A tryptophan stands out from a strand of the target, a C-type lysozyme inhibitor domain-containing protein from Comamonadaceae, and the binder, an antibody Fv, meets it with both chains. Structures here are modeled, so every effect on binding is a prediction rather than a measurement.

Target: MKALAAAALALACTAGAVTTAHAALRQVQLVCDAVYMPARTSWNRVVDIGYDDKRVRSVSIDGVPVYTFAIAQTVIMTALDNERIQIDTASQTWTSDFRGQATGQGRCERATP

Starting design, numbered sequentially along each chain: VH: QVQLVQSGAEVKKPGESVKVSCKASGYDFADSIIHWVRQAPGQGLEWMGWINVGVDKPQYNEKFKGRVTITADKSTSTAYMELSSLRSEDTAVYYCARLRPPENYWGQGTTVTVSS VL: DIQMTQSPSSLSASVGDRVTITCKASQNIYSNLAWYQQKPGKAPKLLISSSNSLASGVPSRFSGSGSGTDFTLTISSLQPEDFATYFCQQYSGSPYTFGQGTKVEIK

A model of the two together, with the target as the first chain:
């Protein structure tokens, strides 16, 4: 089960939903501890994902809405501020490329409300 | 190498507007975020807003909302900050900046003096 | 918005002193904090990113620590060229906000 599909399915299971009726847009926040090579600098990337039972509706990175993103299976692909970004919601990983000069990699965890 | 070159100093009267330019080079301006920060004499740094150039969407510090307009021209790689209804307390050095760690680049600053 | 509060607002110290400046965030910013040095008439200069990572060319007497909400900049042995104002800045969430600054004066 893919992380976005798993997140939607887990929310449905957690809420006890047994129908296709959907009451509201849901939110999840991931915090990704990215380490950028070659300099080895850390940056905690905050990812806000709005979704419903059918799809991802919104993505924000570090509080910045991204208006163009693609979903391939469990992977959110986008770009922001000279950085190309992939967030695999199943493996909960961040990978990115900044201007061909730095690569970020790290694990993501759900933020506890 | 990244450079941010700003327009020259301005002297204005209260009630007028000022528009400061910031020409960028050395990176992909069209898909970037650029910030505007000001500093009054003897004071700290005050974030005014930014623009996400790629989608042409600014965000403003609420203190300045209604008086500040931030725009960008992709064809000239130039960002602009316009502050209207100027007051004497708007006298400051205005900076454009790339504030994405580890990348940190500031324009040279534009002194705006508002006096009657 | 995430507010950043620095302490002290100013201090005086002698060459060779250990100087400590603190910065407190109104909410968790993880380690997404930068420290800047600014001298009169100049744009700010980055000293530290990621709470504790020294920027290129910055002397090793500068160091940073902290995570979450409480952060510290330390100058282990103050030099005459360290007379400046120091700012913290968070980049965990938009808008990216600054502390109000700490002026360091050399006695």
């Amino acid at each position: 089960m893919k992380a976005l599909a798993a997140a939607a399915l887990a929310l449905a299971c957690t809420a006890g939903a047994v129908t296709t009726a959907h009451a509201a847009l849901r939110q999840v926040q991931l915090v990704c501890d990215a380490v950028y090579m070659p300099a080895r600098t850390s940056w905690n990337r905050v990812v806000d994902i709005g979704y419903d039972d059918k799809r991802v509706r919104s993505v924000s990175i570090d509080g910045v809405p991204v208006y163009t993103f693609a979903i391939a299976q469990t992977v959110i692909m986008t770009a922001l501020d000279n950085e190309r970004i992939q967030i695999d919601t199943a493996s909960q990983t961040w990978t990115s490329d900044f201007r061909g000069q730095a690569t970020g990699q790290g694990r993501c965890e759900r933020a506890t409300p | 190498q990244v450079q941010l070159v700003q327009s020259g100093a301005e002297v204005k009267k209260p009630g007028e507007s000022v528009k400061v330019s910031c020409k960028a080079s050395g990176y992909d301006f069209a898909d970037s975020i650029i910030h505007w920060v000001r500093q009054a004499p003897g004071q700290g740094l005050e974030w005014m807003g930014w623009i996400n150039v790629g989608v042409d969407k600014p965000q403003y510090n609420e203190k300045f909302k209604g008086r500040v307009t931030i725009t960008a021209d992709k064809s000239t790689s130039t960002a602009y900050m316009e502050l209207s209804s100027l007051r004497s307390e708007d006298t400051a050095v205005y900076y454009c900046a790339r504030l994405r760690p580890p990348e940190n680049y500031w324009g040279q600053g534009t002194t705006v003096t508002v006096s009657s | 918005d995430i507010q950043m509060t620095q302490s002290p607002s100013s201090l005086s110290a002698s060459v060779g002193d250990r100087v400590t400046i603190t910065c407190k965030a109104s909410q968790n910013i993880y380690s997404n904090l930068a420290w800047y040095q600014q001298k009169p008439g100049k744009a700010p200069k980055l000293l530290i990113s990621s709470s504790n990572s020294l920027a290129s060319g910055v002397p090793s007497r500068f160091s940073g620590s902290g995570s979450g909400t409480d952060f510290t900049l330390t100058i282990s042995s103050l030099q005459p060229e360290d007379f400046a104002t120091y700012f913290c800045q968070q980049y965990s969430g938009s808008p990216y906000t600054f502390g109000q600054g700490t002026k360091v004066e050399i006695k």

That tryptophan, target W43, initially meets heavy-chain R100 and light-chain N32 and Y91. Nearby, CDR-H1 hydrogen-bonds to target D81 and N82.

Trial 1 makes two heavy-chain replacements, I to V at position 33 and N to T at position 52. I33 rests against target V64 and D81, while N52 only grazes target V64, P65 and L80. The pair is predicted to improve binding and becomes the running best. V33 keeps a backbone hydrogen bond to D81, T52 reaches target Y67, and the pose shifts. A smaller residue 33 may let CDR-H1 settle closer, though neither replacement is isolated.

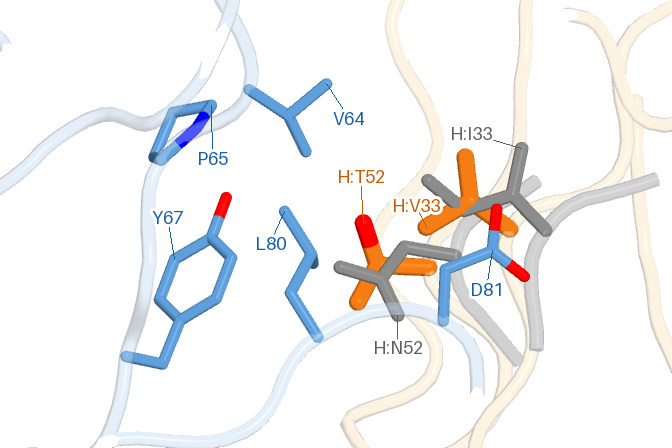
Heavy-chain V33 and T52 near target V64, Y67 and D81, with old side chains gray, new ones orange and target residues blue. Here and below, any dashes link polar atoms that lie close in one sampled model; the text counts only contacts that most of the models share.

Trial 2 combines heavy-chain P to I at position 101 with light-chain Y to S at position 30. P101 lies against target W43 and R45, and Y30 against target A111. The design ranks far lower. I101 retains only W43, and S30 scarcely reaches the target. Losing the proline's rigidity, the tyrosine's surface or both could be responsible.

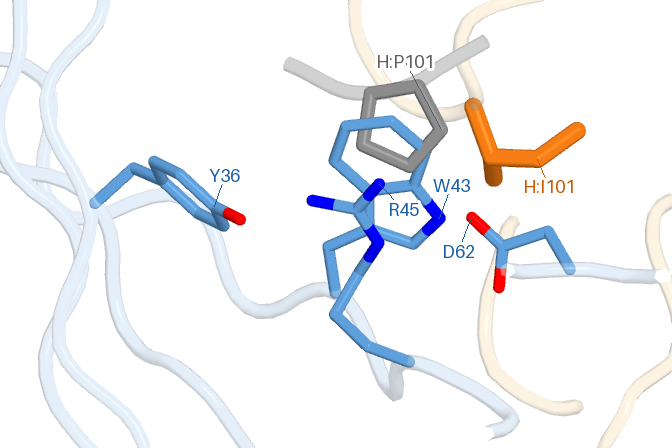
Heavy-chain P to I at position 101, beside target W43 and R45.

Trial 3 makes heavy-chain V to Y at position 33 and T to N at position 52, where the old residues touch target D81 and Y67, respectively. A much weaker binder is expected. Y33 adds contacts with target V64, P65 and L80, but the pose shifts and N52 nearly loses Y67. The ring may be too bulky.

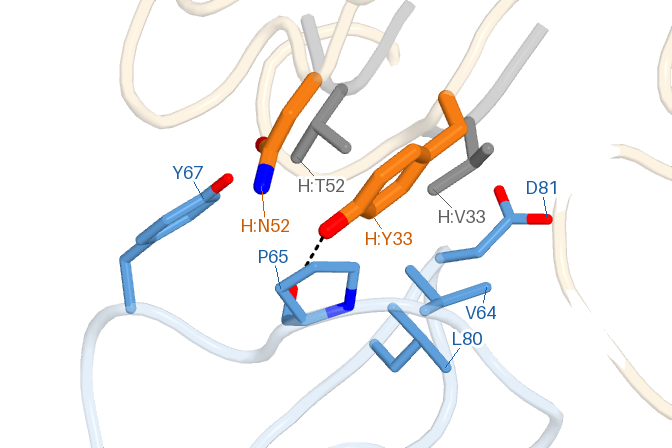
Heavy-chain Y33 and N52 near target V64, Y67 and D81.

Trial 4 is heavy-chain R to A at position 100 in CDR-H3. The arginine forms a salt bridge with target D62 but sits close to positively charged target R45. The replacement is predicted to boost binding and is carried forward. A100 merely brushes target D81, so relief from repulsion or crowding probably outweighs the lost bridge.

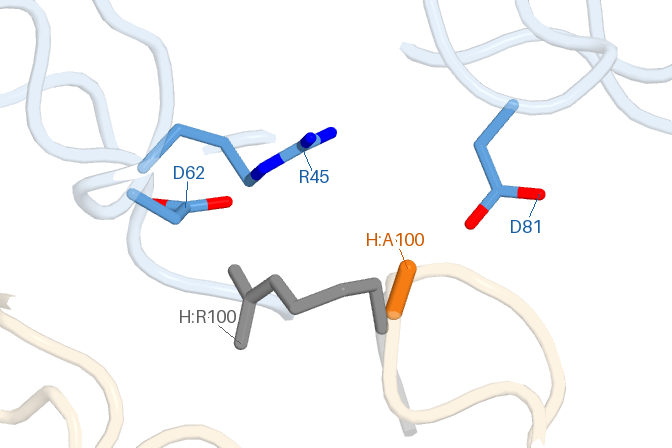
Heavy-chain R to A at position 100, near target R45, D62 and D81.

Trial 5 pairs heavy-chain E to F at position 103 with light-chain N to S at position 32. E103 lies against target F98, and N32 hydrogen-bonds to target N44. The design ranks higher and becomes the running best. F103 covers F98 and target A102, while S32 keeps a bond to N44. An aromatic ring plausibly suits this nonpolar patch better than a carboxylate, although the serine may contribute.

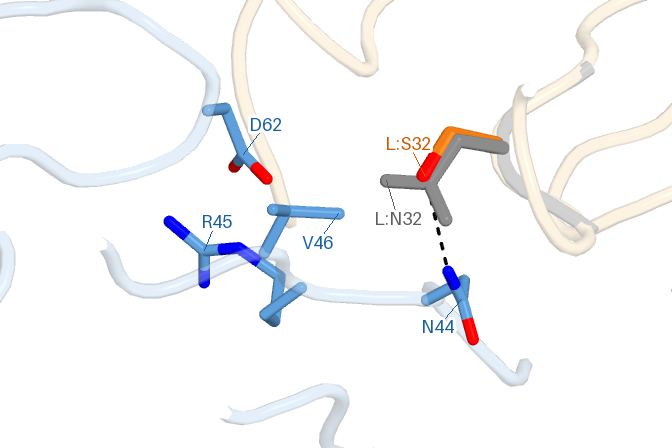
Light-chain N to S at position 32, near target N44 and V46.

Trial 6 is heavy-chain Y to L at position 27, which touches target N82 and R99. The replacement is predicted to be harmless but is not kept. L27 trades R99 for target F98, suggesting that a ring is dispensable here.

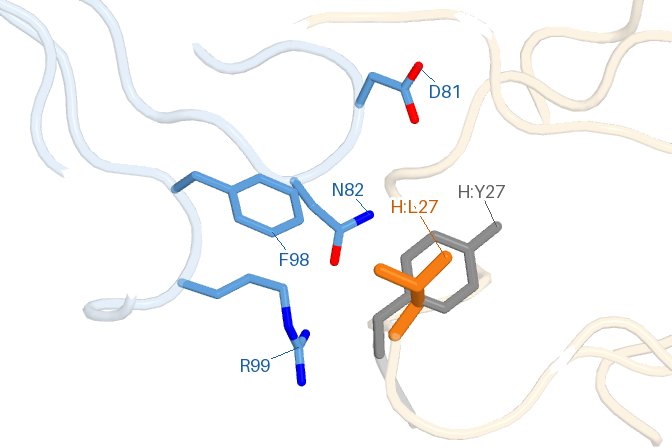
Heavy-chain Y to L at position 27, near target N82, F98 and R99.

Trial 7 is light-chain Y to H at position 91. The tyrosine leans on target W43 and hydrogen-bonds to the target N44 backbone. The design ranks about level, leaving the running best in place. H91 loses the bond but stays against W43, so the ring contact may matter more.

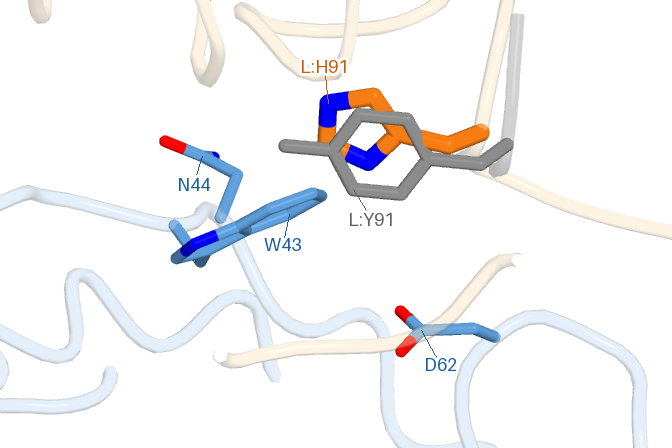
Light-chain Y to H at position 91, beside target W43 and N44.

Trial 8 is light-chain L to D at position 54, which skims target T41. Binding is predicted to be essentially unchanged, and L54 stays. D54 is equally peripheral, which probably explains why its charge is tolerated.

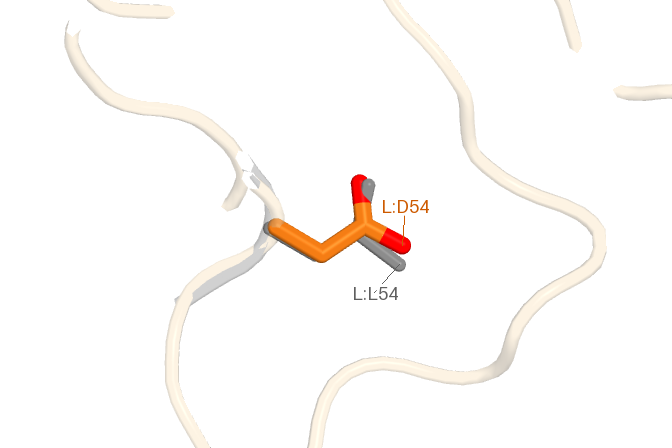
Light-chain L to D at position 54, with no target residue close enough to draw.

Trial 9 makes heavy-chain Y to Q at position 27 and A to W at position 100. Y27 touches target N82 and R99, while A100 brushes target W43 and D81. Together they are predicted to impair binding. Q27 makes little contact, and W100 presses on D81 as heavy-chain R98 loses a hydrogen bond there. Crowding at 100 or lost packing at 27 could explain it.

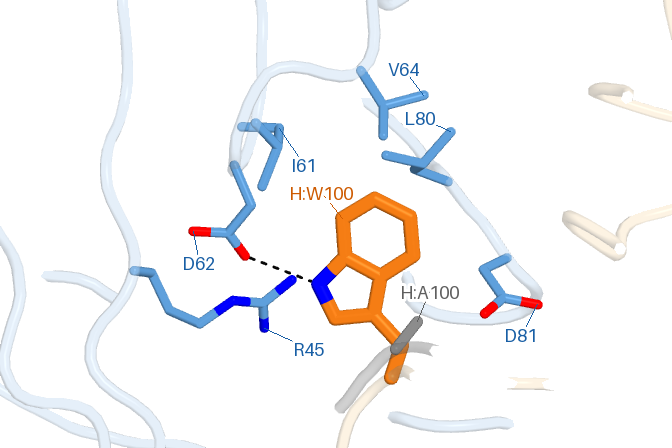
Heavy-chain A to W at position 100, near target R45, D62 and D81.

Trial 10 makes heavy-chain D to N at position 28 and D to E at position 31. Both aspartates bond to target N82, and D31 also pairs with the target D81 backbone. The rank is about the same, and neither is kept. N28 retains its bond, while E31 keeps the backbone pairing and exchanges other N82 bonds for a salt bridge with target R84, perhaps an even trade.

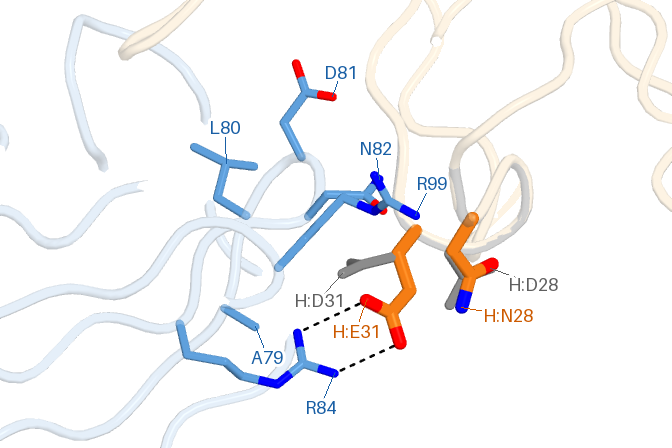
Heavy-chain N28 and E31 near target D81, N82 and R84.

Trial 11 combines heavy-chain D to E at position 31, bonded to target D81 and N82, with heavy-chain T to I at position 52, against target Y67. The pair is predicted to be harmless and is set aside. E31 preserves the backbone pairing, which seems indifferent to the longer side chain, and I52 finds substitute packing on target V64 and P65.

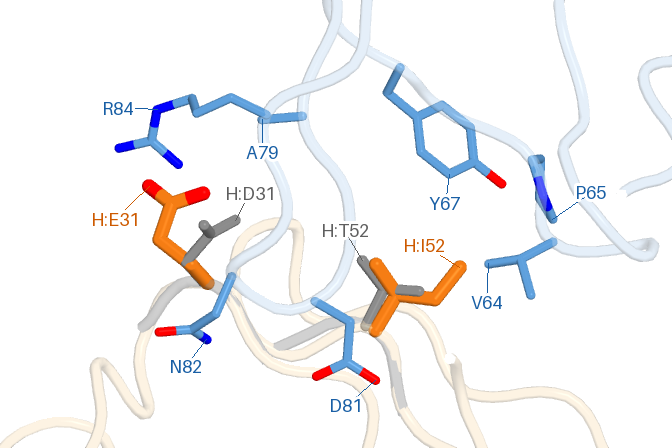
Heavy-chain E31 and I52 near target V64, P65, D81 and N82.

Trial 12 makes heavy-chain V to H at position 33 and P to M at position 101. V33 touches target D81, and P101 now nestles against target Y36, W43 and R45. The design is expected to be a weaker binder. H33 extends to target V64 and L80, while M101 holds only W43. Either added bulk or a looser CDR-H3 may be at fault.

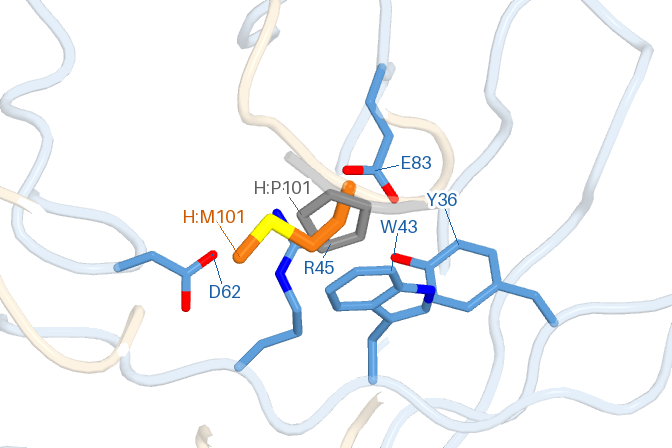
Heavy-chain P to M at position 101, near target Y36, W43 and R45.

Trial 13 is heavy-chain V to F at position 33 alone, again at target D81. It is predicted to diminish binding sharply. F33 gains target V64 and L80, yet heavy-chain P101 loses target Y36 and heavy-chain P102 loses target A102. Isolated like this, a large residue 33 appears to push the antibody away from contacts elsewhere.

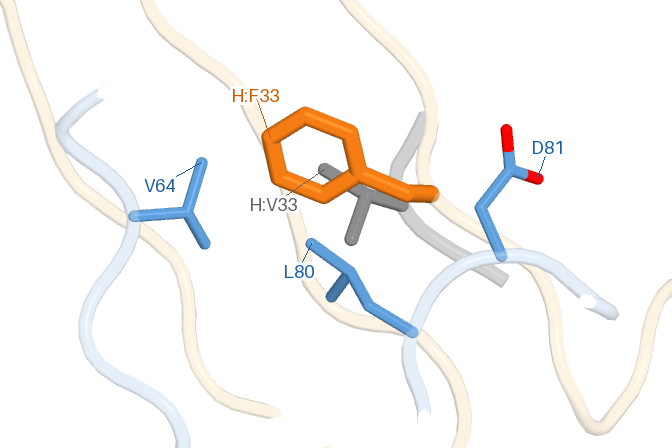
Heavy-chain V to F at position 33, near target V64, L80 and D81.

Trial 14 makes heavy-chain V to K at position 33, beside target D81, and heavy-chain P to L at position 101, against target Y36, W43 and R45. The result ranks far lower. K33 reaches target V64 but forms no salt bridge with D81, and L101 retains only W43. Excess length at 33 and loss of the proline are both plausible causes.

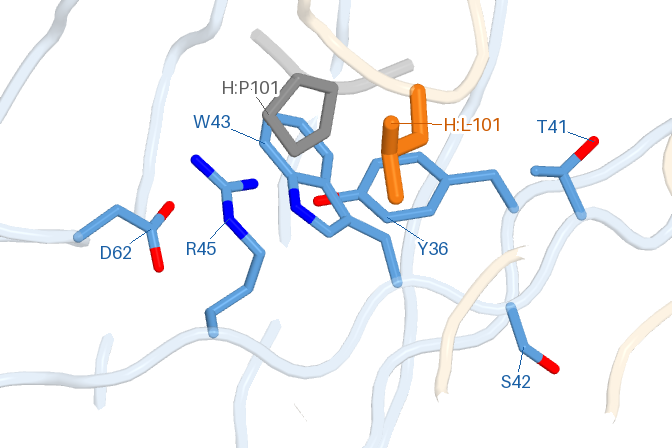
Heavy-chain P to L at position 101, near target Y36, W43 and R45.

Trial 15 is light-chain S to D at position 94, which grazes target G63. The rank holds steady, and S94 stays. D94 likewise only skims G63, apparently too lightly to matter.

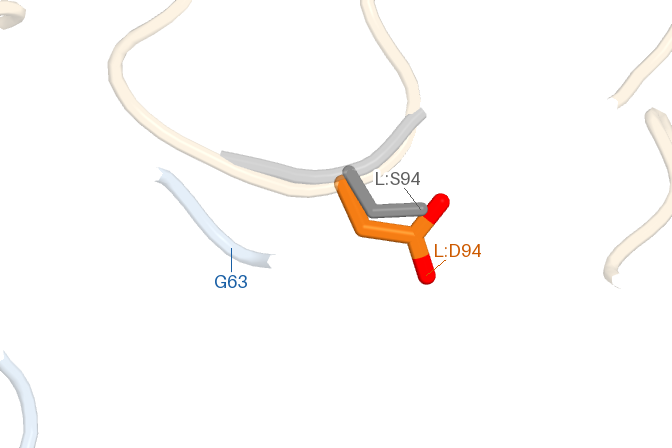
Light-chain S to D at position 94, near target G63.

Trial 16 combines heavy-chain P to H at position 102 with light-chain S to H at position 49. P102 touches target Y36, F98 and A102, while framework S49 touches target W43 and bonds to the target S42 backbone. The pair is predicted to be very harmful. H102 gains W43 and a bond to target E83 but loses Y36 and A102, and H49 loses the S42 bond. The larger rings may overcrowd the tryptophan's surroundings.

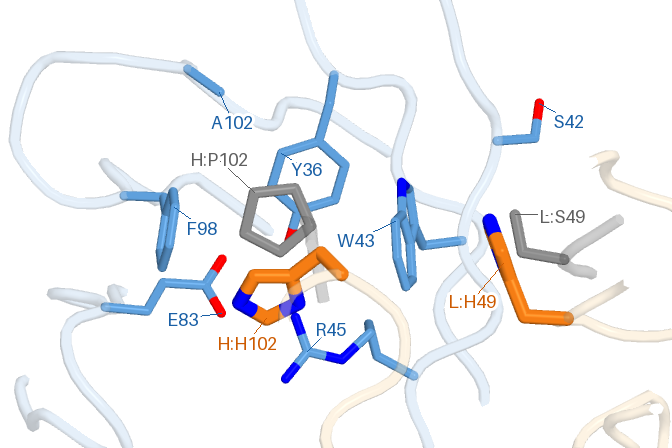
Heavy-chain H102 and light-chain H49 near target S42, W43 and F98.

Trial 17 pairs heavy-chain T to V at position 52, against target Y67, with light-chain G to N at position 93, at the fringe of target D62 and G63. An equally strong binder is expected, and neither is adopted. Contacts at both positions persist, suggesting that the threonine's hydroxyl is unnecessary.

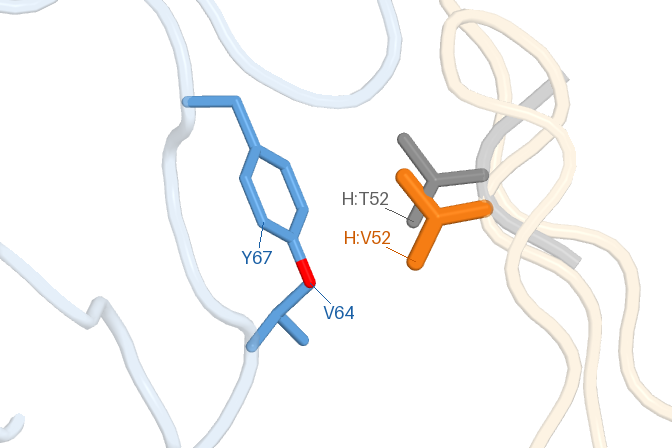
Heavy-chain T to V at position 52, near target V64 and Y67.

Trial 18 is light-chain L to T at position 54, just within reach of target T41. It ranks about level and is not kept. T54 makes the same marginal contact, consistent with a tolerant position.

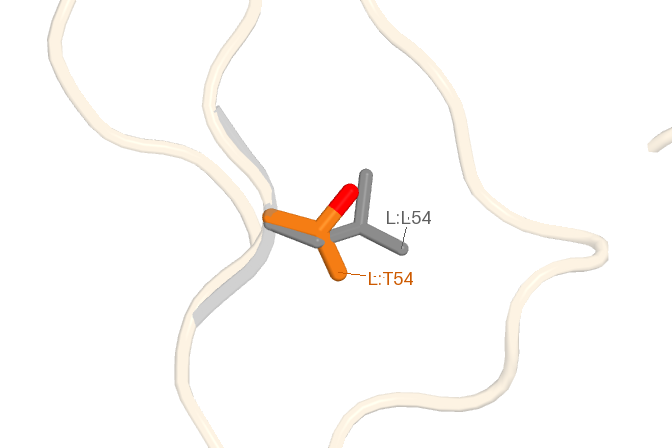
Light-chain L to T at position 54, with no target residue close enough to draw.

The overall best comes from trial 5, carrying heavy-chain V33, T52, A100 and F103 with light-chain S32. It ranks far higher than the start, and its modeled interface is confident.

Final design: VH: QVQLVQSGAEVKKPGESVKVSCKASGYDFADSVIHWVRQAPGQGLEWMGWITVGVDKPQYNEKFKGRVTITADKSTSTAYMELSSLRSEDTAVYYCARLAPPFNYWGQGTTVTVSS VL: DIQMTQSPSSLSASVGDRVTITCKASQNIYSSLAWYQQKPGKAPKLLISSSNSLASGVPSRFSGSGSGTDFTLTISSLQPEDFATYFCQQYSGSPYTFGQGTKVEIK

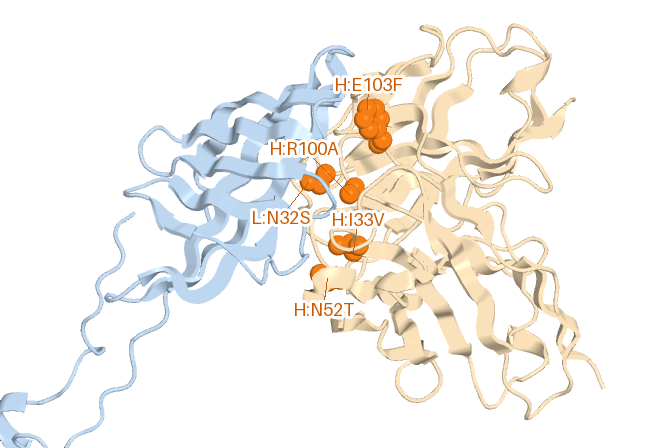
The final complex, with the target pale blue, the binder pale orange and side chains that differ from the start as orange spheres.

For this target, the predictions favor compact residues around its W43: heavy-chain prolines at 101 and 102 and light-chain S49, alongside a ring at light-chain 91. Those three compact residues were only changed in paired trials, so their individual importance is uncertain. Target F98 and A102 appear to suit an aromatic residue at heavy-chain 103, and target N44 a small polar one at light-chain 32. Target D81 and N82 are held by the CDR-H1 backbone and heavy-chain R98, with small V33 beside them, while heavy-chain 52 accepts threonine, valine or isoleucine. Light-chain 54 and 94 seem to offer little leverage. The predictions argue against bulk at heavy-chain 33, even when it adds contacts, and favor alanine over a large or positive side chain at heavy-chain 100, next to target R45.